Designing a minibinder against a bis(5'-nucleosyl)-tetraphosphatase

How does a small protein grip an exposed β-strand? Backbone groups need hydrogen-bond partners to replace water, while the aromatic and charged side chains around them must also be accommodated. That is the problem posed by our target, the asymmetrical bis(5'-nucleosyl)-tetraphosphatase of Acidiplasma.

Target sequence: MELNEYSYGIILYKKNSSLKFLLLKRSEGWLDFPKGHIEKNETEIEAAIRETFEETGIKINPDDIDRKFSYSMCYKFQRGNDMVIKHVTMFLSEINDDASIRISAEHSGYMWLDYNDCMKNLSHENQREMIKNVYEYLNTRK

Starting binder, 88 residues: PPNIIASAGLVRFGDGSARAYVGDDEYELDDADELLDQVEELIKKGVDPDEIELLLMIIRRRLKHASSAFQRFLKRVKRMFEEKRRQQ

Computed backbone of the complex, before any changes:
């Protein structure tokens, strides 16, 4: 059976002395950005904000989301007898250095990583492609 | 992490430009009209049909105003991929 899943999230970054990105450590051990499934009657932005709050405790104001950047990916993987097509759109927002992180029970931790550490620690090429574009955008277009 | 079989990506910038990824390959996109030409070039180069289909799914969702010509092109591309899969 072929299943389509739609997830939205926000890449959170801070720029105090150096550019760092928030990564969440999954219970299975790998790193991911905060994201989750869209719910009925939500917009994409509403889903991204809600999932970010649920997973990190950070409440993002819709006006703080960078409307000049988005990254969408689509990928296939097998889950049991199902072929899953996962659709992900990630938005971008700066947060203050003093933001408190409160991770959900589904995660075992979090990390603030610079670009090079993201490239070394993200396990999937599509995530590395995404953060490469974010890094380029923040350094040249924003 | 899941074992990813095929993937595609699309970054959109505020100036209307975009960059597409099909597997590990990167492509610059200036506007929607050039997108069809670039997809046709990818097919001619023999890029994995599954990855092109994923890119078209992104484009369809992100470019809801696609013309009827674009919709006919998408159907043609799907048919071409079904034919290539039977040959392999």
């Amino acid at each position: 059976m072929e299943l389509n899943e739609y997830s939205y999230g926000i890449i959170l970054y801070k720029k105090n002395s150096s550019l760092k990105f928030l990564l969440l450590k999954r219970s299975e051990g790998w790193l991911d950005f905060p994201k989750g499934h869209i719910e009925k009657n939500e917009t994409e932005i509403e889903a991204a904000i809600r999932e970010t709050f649920e997973e990190t405790g950070i409440k993002i104001n819709p006006d703080d989301i960078d409307r000049k950047f988005s990254y969408s990916m689509c990928y296939k993987f097998q889950r049991g007898n199902d072929m899953v097509i996962k659709h992900v759109t990630m938005f971008l927002s700066e947060i203050n250095d003093d933001a408190s992180i409160r991770i959900s029970a589904e995660h075992s931790g979090y990390m603030w990583l610079d670009y090079n550490d993201c490239m070394k620690n993200l396990s999937h090429e599509n995530q590395r492609e995404m953060i490469k574009n974010v890094y380029e955008y923040l350094n040249t277009r924003k | 992490p899941p074992n990813i079989i095929a993937s595609a990506g699309l970054v959109r910038f505020g100036d209307g430009s975009a960059r597409a990824y099909v597997g590990d390959d990167e492509y610059e996109l200036d506007d929607a009209d050039e997108l069809l030409d670039q997809v046709e070039e990818l097919i001619k180069k023999g890029v994995d049909p599954d990855e092109i289909e994923l890119l078209l799914m992104i484009i369809r969702r992100r470019l809801k105003h696609a013309s009827s010509a674009f919709q006919r092109f998408l159907k043609r591309v799907k048919r071409m991929f079904e034919e290539k899969r039977r040959q392999q």

The binder's first strand pairs with the target from Ser70 to Lys76, and its second helix lies alongside. All structures and outcomes here are computed predictions, and real binding may differ.

1. Do Ile4Phe, Ile5Leu and Phe13His together leave binding unchanged? No, predicted binding goes down. Phe4 adds contact with target Asn126, but Leu5 stops packing against target Lys76, and His13 gives up packing against target Phe69, Tyr137 and Arg141. Lost nonpolar contact is a plausible cause, though no mutation is isolated. The start remains our working design.

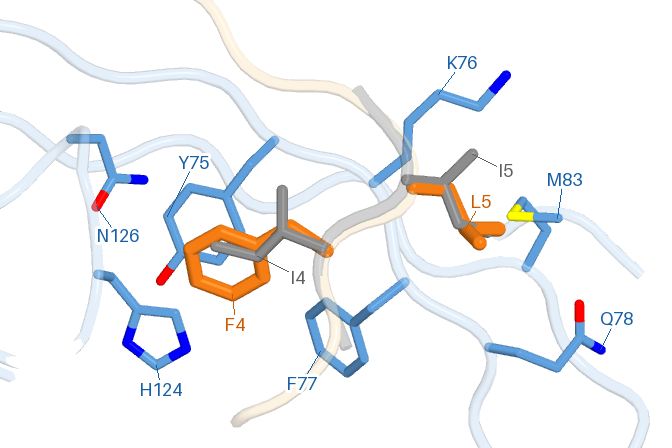
Ile4Phe and Ile5Leu near target Tyr75, Lys76, Phe77 and Asn126, with old side chains gray, new ones orange and target residues blue. Dashes in these pictures mark polar contacts in a single prediction; the text follows the consensus of the predictions, so the two can differ.

2. Is Ala8Gly predicted to improve on the working design? No, it is a large step backward. The backbone hydrogen bond to target Cys74 survives, although distant contacts with target His124 and Arg141 disappear. Glycine is flexible and lacks alanine's methyl group, so it may destabilize the pairing strand.

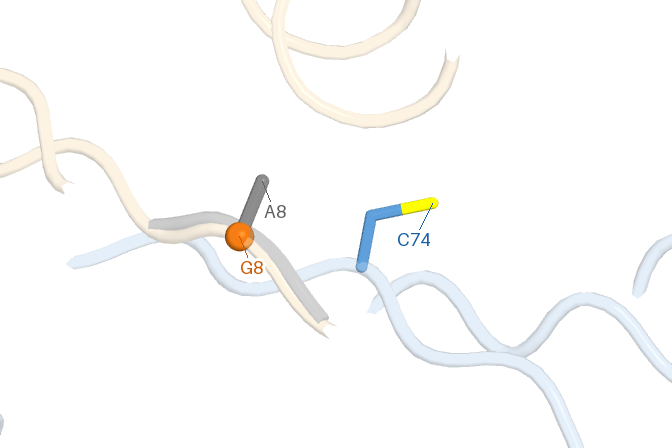
Ala8Gly beside target Cys74.

3. Is the combination of Asn3Ala, Ala6Ser and Leu10Arg an upgrade? No, it is a severe predicted downgrade. Binder Ala6 and Leu10 normally pair with the backbone of target Lys76 and Ser72, but this design cannot be placed reliably. A charge at position 10 might disturb the strand, though we have no new contacts to judge by.

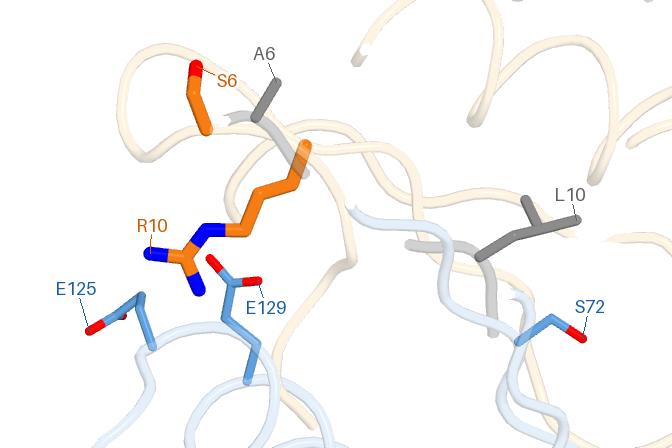
Leu10Arg and Ala6Ser, laid onto the earlier design's pose, with target Ser72, Glu125 and Glu129.

4. Where does a design with Ala8Lys, Asp50Glu and Arg61Lys stand? Far behind the working design in predicted binding. Lys8 keeps the backbone bond to target Cys74, and Glu50 the salt bridge to target Lys76. Lys61 still meets target Tyr6 but loses arginine's hydrogen bond to target Tyr8. That loss, or a poor fit at position 8, could contribute.

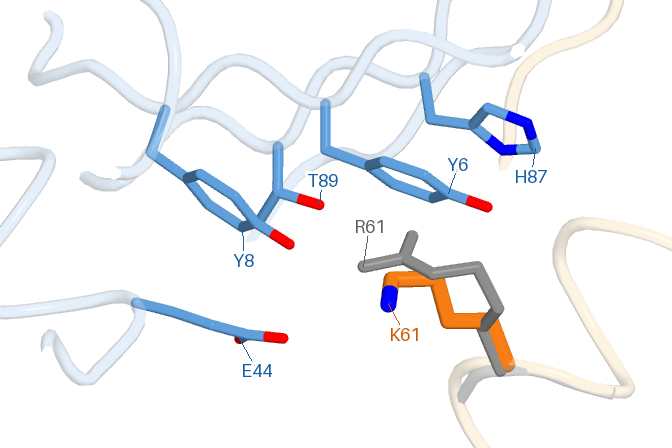
Arg61Lys among target Tyr6, Tyr8, Glu44, His87 and Thr89.

5. True or false: Val11Phe costs some binding. False; predicted binding is about the same, and valine stays. The ring reaches target Tyr137, perhaps offsetting the lost backbone bond between binder Arg12 and target Ser70. The salt bridge from binder Asp15 to target Arg141 also goes, as in designs 1, 2 and 4, so its loss alone hardly explains those setbacks.

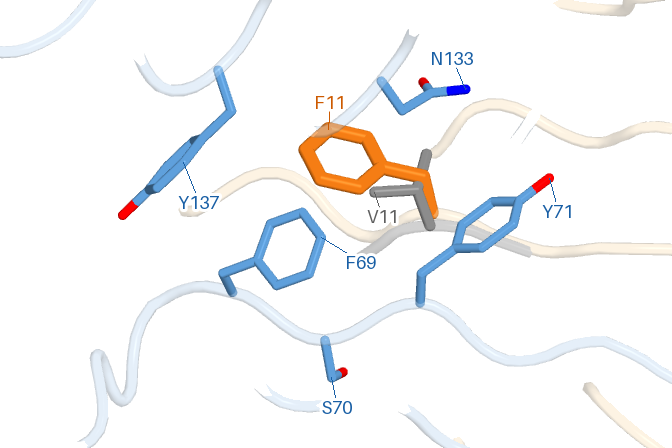
Val11Phe with target Phe69, Tyr71, Asn133 and Tyr137.

6. Is it correct that a design with Pro1Gln, Gly23Arg and Arg61Asn outperforms the working design? No, it is predicted to underperform. Gln1 adds hydrogen bonds to target Ser123 and His124, while Arg23 finds no lasting partner. The short Asn61 only grazes target Tyr6 and loses the bond to target Tyr8, which may outweigh the gains.

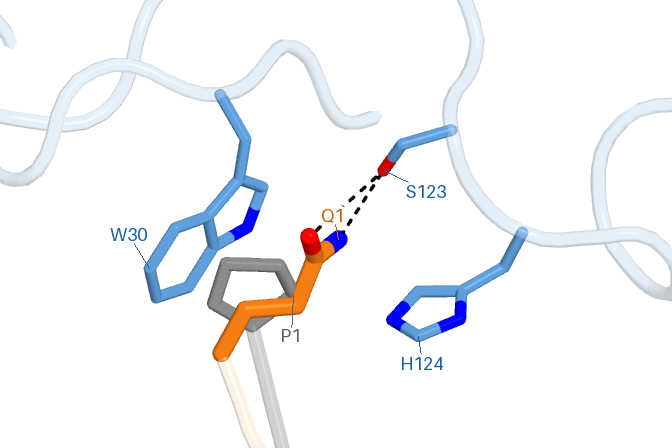
Pro1Gln with target Trp30, Ser123 and His124.

7. Does Glu28Lys leave binding unchanged? No, predicted binding goes up, and Lys28 joins the working design. Neither side chain, on the binder's third strand, holds a contact with the target, so direct interactions do not explain the gain. Two like-charge pairings disappear elsewhere, including binder Asp24 with target Glu129, suggesting a better electrostatic balance.

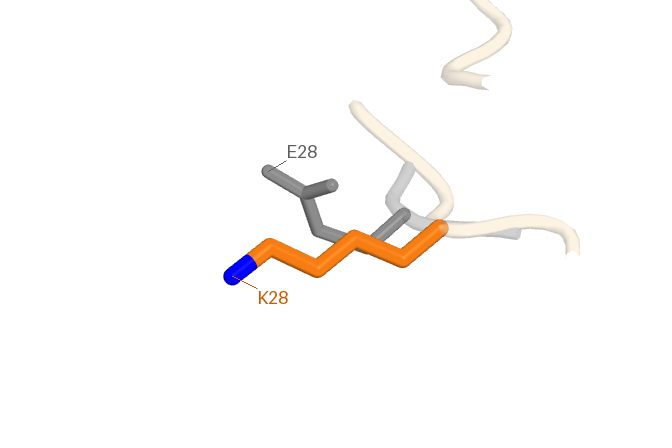
Glu28Lys, with no target residue near enough to draw.

8. Are Ala6Arg, Ala8Leu and Leu54Val together predicted to be an improvement? No, they are a long step backward, with no dependable pose. Larger side chains replace two alanines paired with target Lys76 and Cys74, while the helix leucine covering target Cys74 and Tyr75 shrinks. Crowding and lost packing are both possible causes.

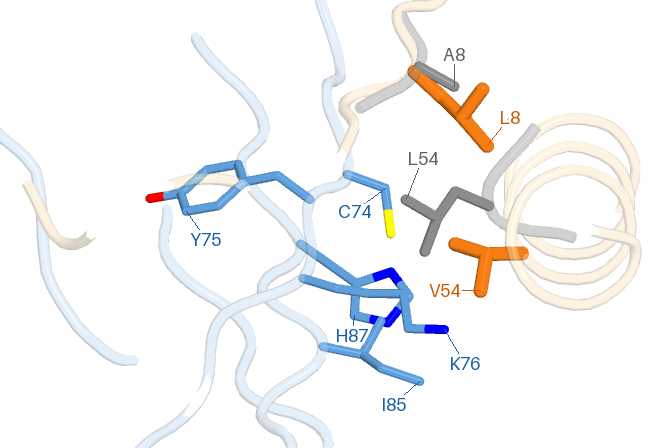
Leu54Val and Ala8Leu near target Cys74, Tyr75 and Lys76.

9. Is the set Ile5Tyr, Asp15Gln and Ile58Asn an upgrade? No, it is a steep predicted downgrade, and the binder's placement becomes uncertain. In the working design, Ile5 rests against target Phe77 and Met83, Asp15 pairs with target Arg141, and Ile58 covers target Ser72 through Cys74. Burying polar asparagine there could be costly, but we cannot apportion blame.

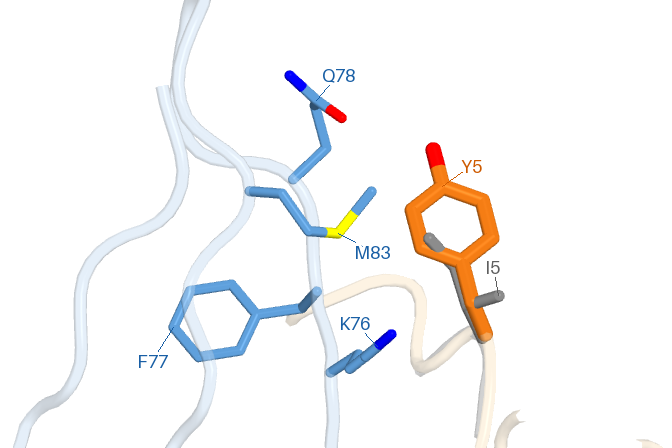
Ile5Tyr with target Lys76, Phe77, Gln78 and Met83.

10. Where do Arg12Ile, Asp24Ser and Lys64Arg put us? Ahead in predicted binding, so all three are kept. Ser24 removes a negative charge beside target Glu125, plausibly easing repulsion, and binder Glu26 regains a salt bridge to target Lys132. Isoleucine generally suits strands, although Ile12 loses the backbone bond to target Ser70 here. Arg64 makes no persistent contact.

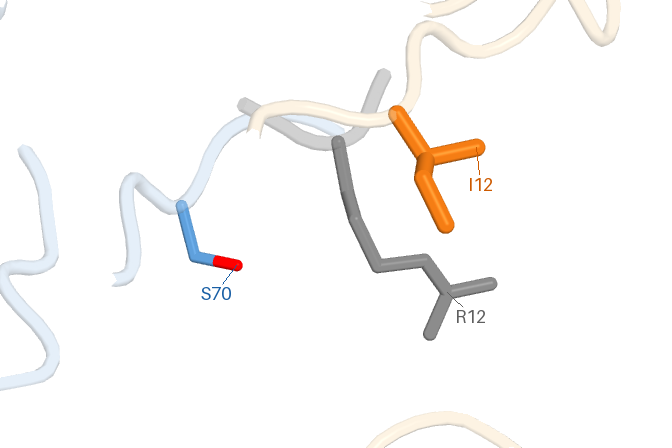
Arg12Ile beside target Ser70.

11. True or false: Ala66Glu, Phe73Arg and Lys84Ala together cost some binding. False; predicted binding increases, and all three are carried forward. These positions, in a binder loop and the third helix, engage the target neither before nor after. The contacts offer no explanation; an effect on the binder's own fold is conceivable.

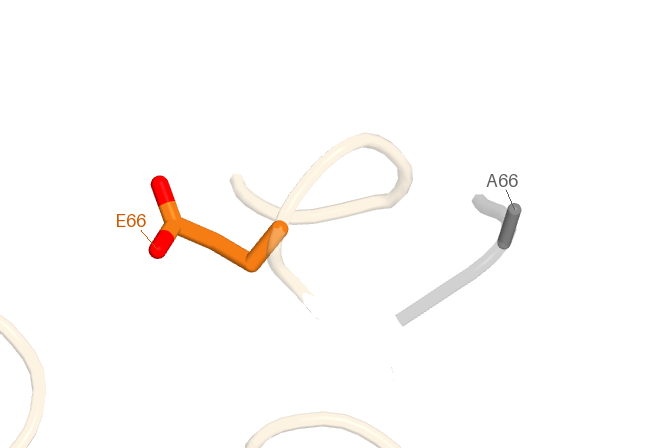
Ala66Glu, with the old binder laid onto the new pose and no target residue near enough to draw.

12. Is it correct that Val11Ala with Arg19Val outperforms the working design? Yes, it is predicted to, and both are kept. Ala11 trades target Phe69 for Asn133, while Val19 gives up a hydrogen bond to target Asn133 and a salt bridge to target Glu136. Binder Ile12 now bonds to the backbone of target Ser70, so smaller side chains may let the strands pair more fully.

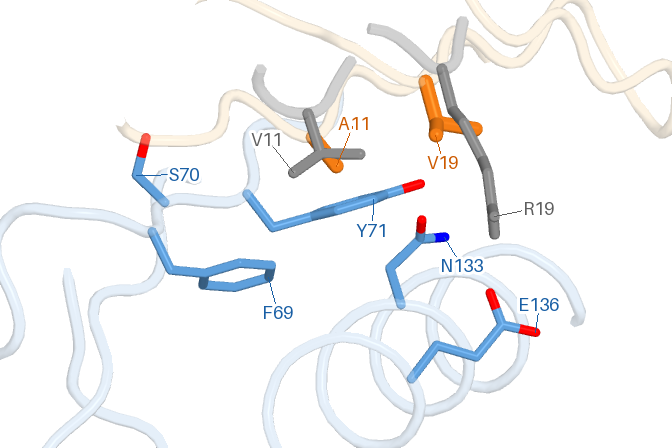
Val11Ala and Arg19Val with target Phe69, Ser70, Tyr71, Asn133 and Glu136.

13. Does Pro2Phe leave binding unchanged? Yes, predicted binding is essentially unchanged, and proline stays. Phe2 retains contact with target Phe77 and adds target Tyr75 and His124, but binder Pro1 loses its own hold on that histidine. The loop seems merely to redistribute its contacts.

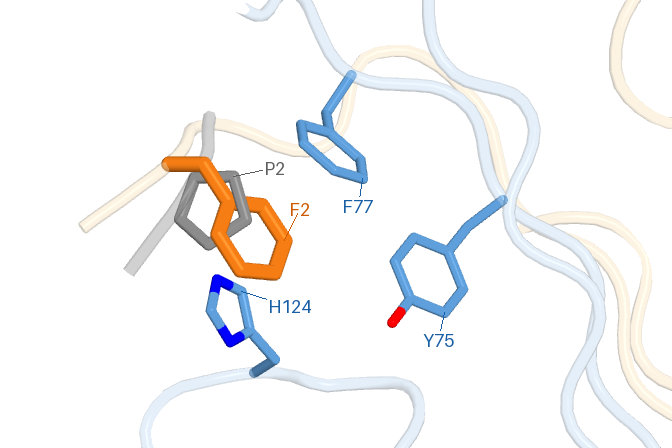
Pro2Phe with target Tyr75, Phe77 and His124.

14. Is Leu10His predicted to be an improvement? No, it is a major step backward. His10 keeps the backbone bond to target Ser72 and even packs against it, yet binder Leu54 loses its packing with target Tyr75 and Lys76, and binder Glu26 its salt bridge. A polar ring may upset how the binder's strand and helix sit together.

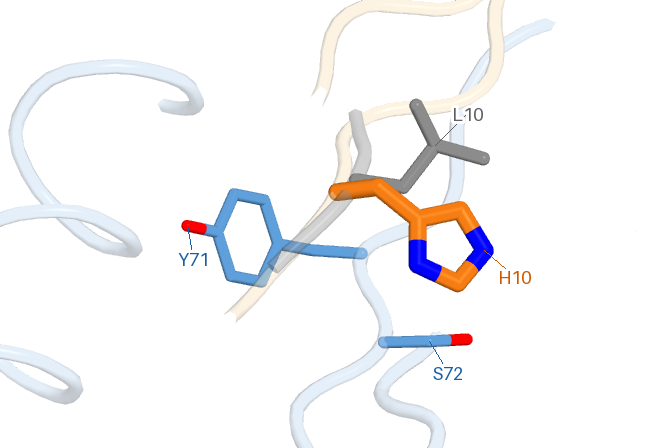
Leu10His beside target Tyr71 and Ser72.

15. Is Gly23Asn with Asp50Glu an upgrade? No, the prediction is more of a sidegrade, and neither is kept. Asn23 has no stable target partner, and Glu50 loses the salt bridge to target Lys76. New hydrogen bonds, from binder Ser7 and Ser24 to target Asn126 and Glu125 respectively, may compensate.

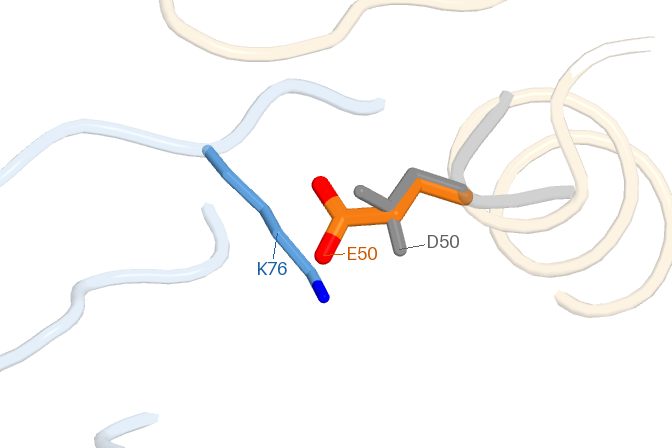
Asp50Glu beside target Lys76.

16. Where does a design with Ala11Ile, Leu54Gln and Arg61Glu stand? Behind the working design in predicted binding. Ile11 recovers target Phe69, but Gln54 keeps only target Cys74, losing Tyr75 and Lys76, and Glu61 lets go of target Tyr6. The helix's losses probably outweigh the strand's added packing.

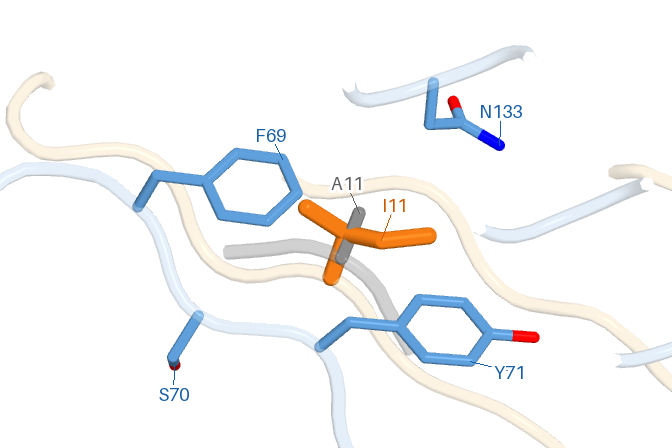
Ala11Ile with target Phe69, Ser70, Tyr71 and Asn133.

The best overall is design 12, predicted to bind far better than the start, with a confidently modelled interface. It carries Val11Ala, Arg12Ile, Arg19Val, Asp24Ser, Glu28Lys, Lys64Arg, Ala66Glu, Phe73Arg and Lys84Ala.

Final sequence: PPNIIASAGLAIFGDGSAVAYVGSDEYKLDDADELLDQVEELIKKGVDPDEIELLLMIIRRRLRHESSAFQRRLKRVKRMFEEARRQQ

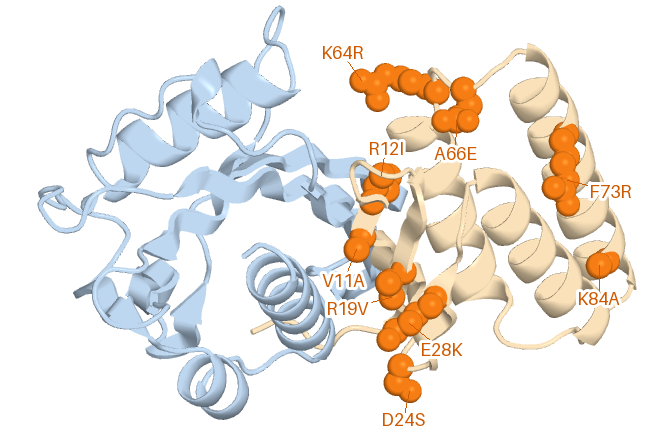
The final complex, with the target pale blue, the binder pale orange and side chains that differ from the start as orange spheres.

So what does this target want? The predictions favor a binder whose backbone, from residue 5 to 14, pairs along target Lys76 to Lys68. Single mutations argue most clearly for binder Ala8 over glycine and nonpolar Leu10 over histidine. Position 11 accepts phenylalanine without benefit, while alanine there is favored together with Val19.

Around that strand, the favored design puts hydrophobic Ile5 against target Phe77 and Met83, aromatic Phe13 against target Phe69 and Tyr137, Leu54 and Ile58 over target Cys74, and long Arg61 on target Tyr6, although the evidence for these comes from combined mutations. The predictions also favor lysine over glutamate at binder position 28 and, less certainly, a neutral residue near target Glu125. They discourage flexibility or, probably, bulk at binder position 8, and polar replacements at the hydrophobic positions 10, 13, 54 and 58.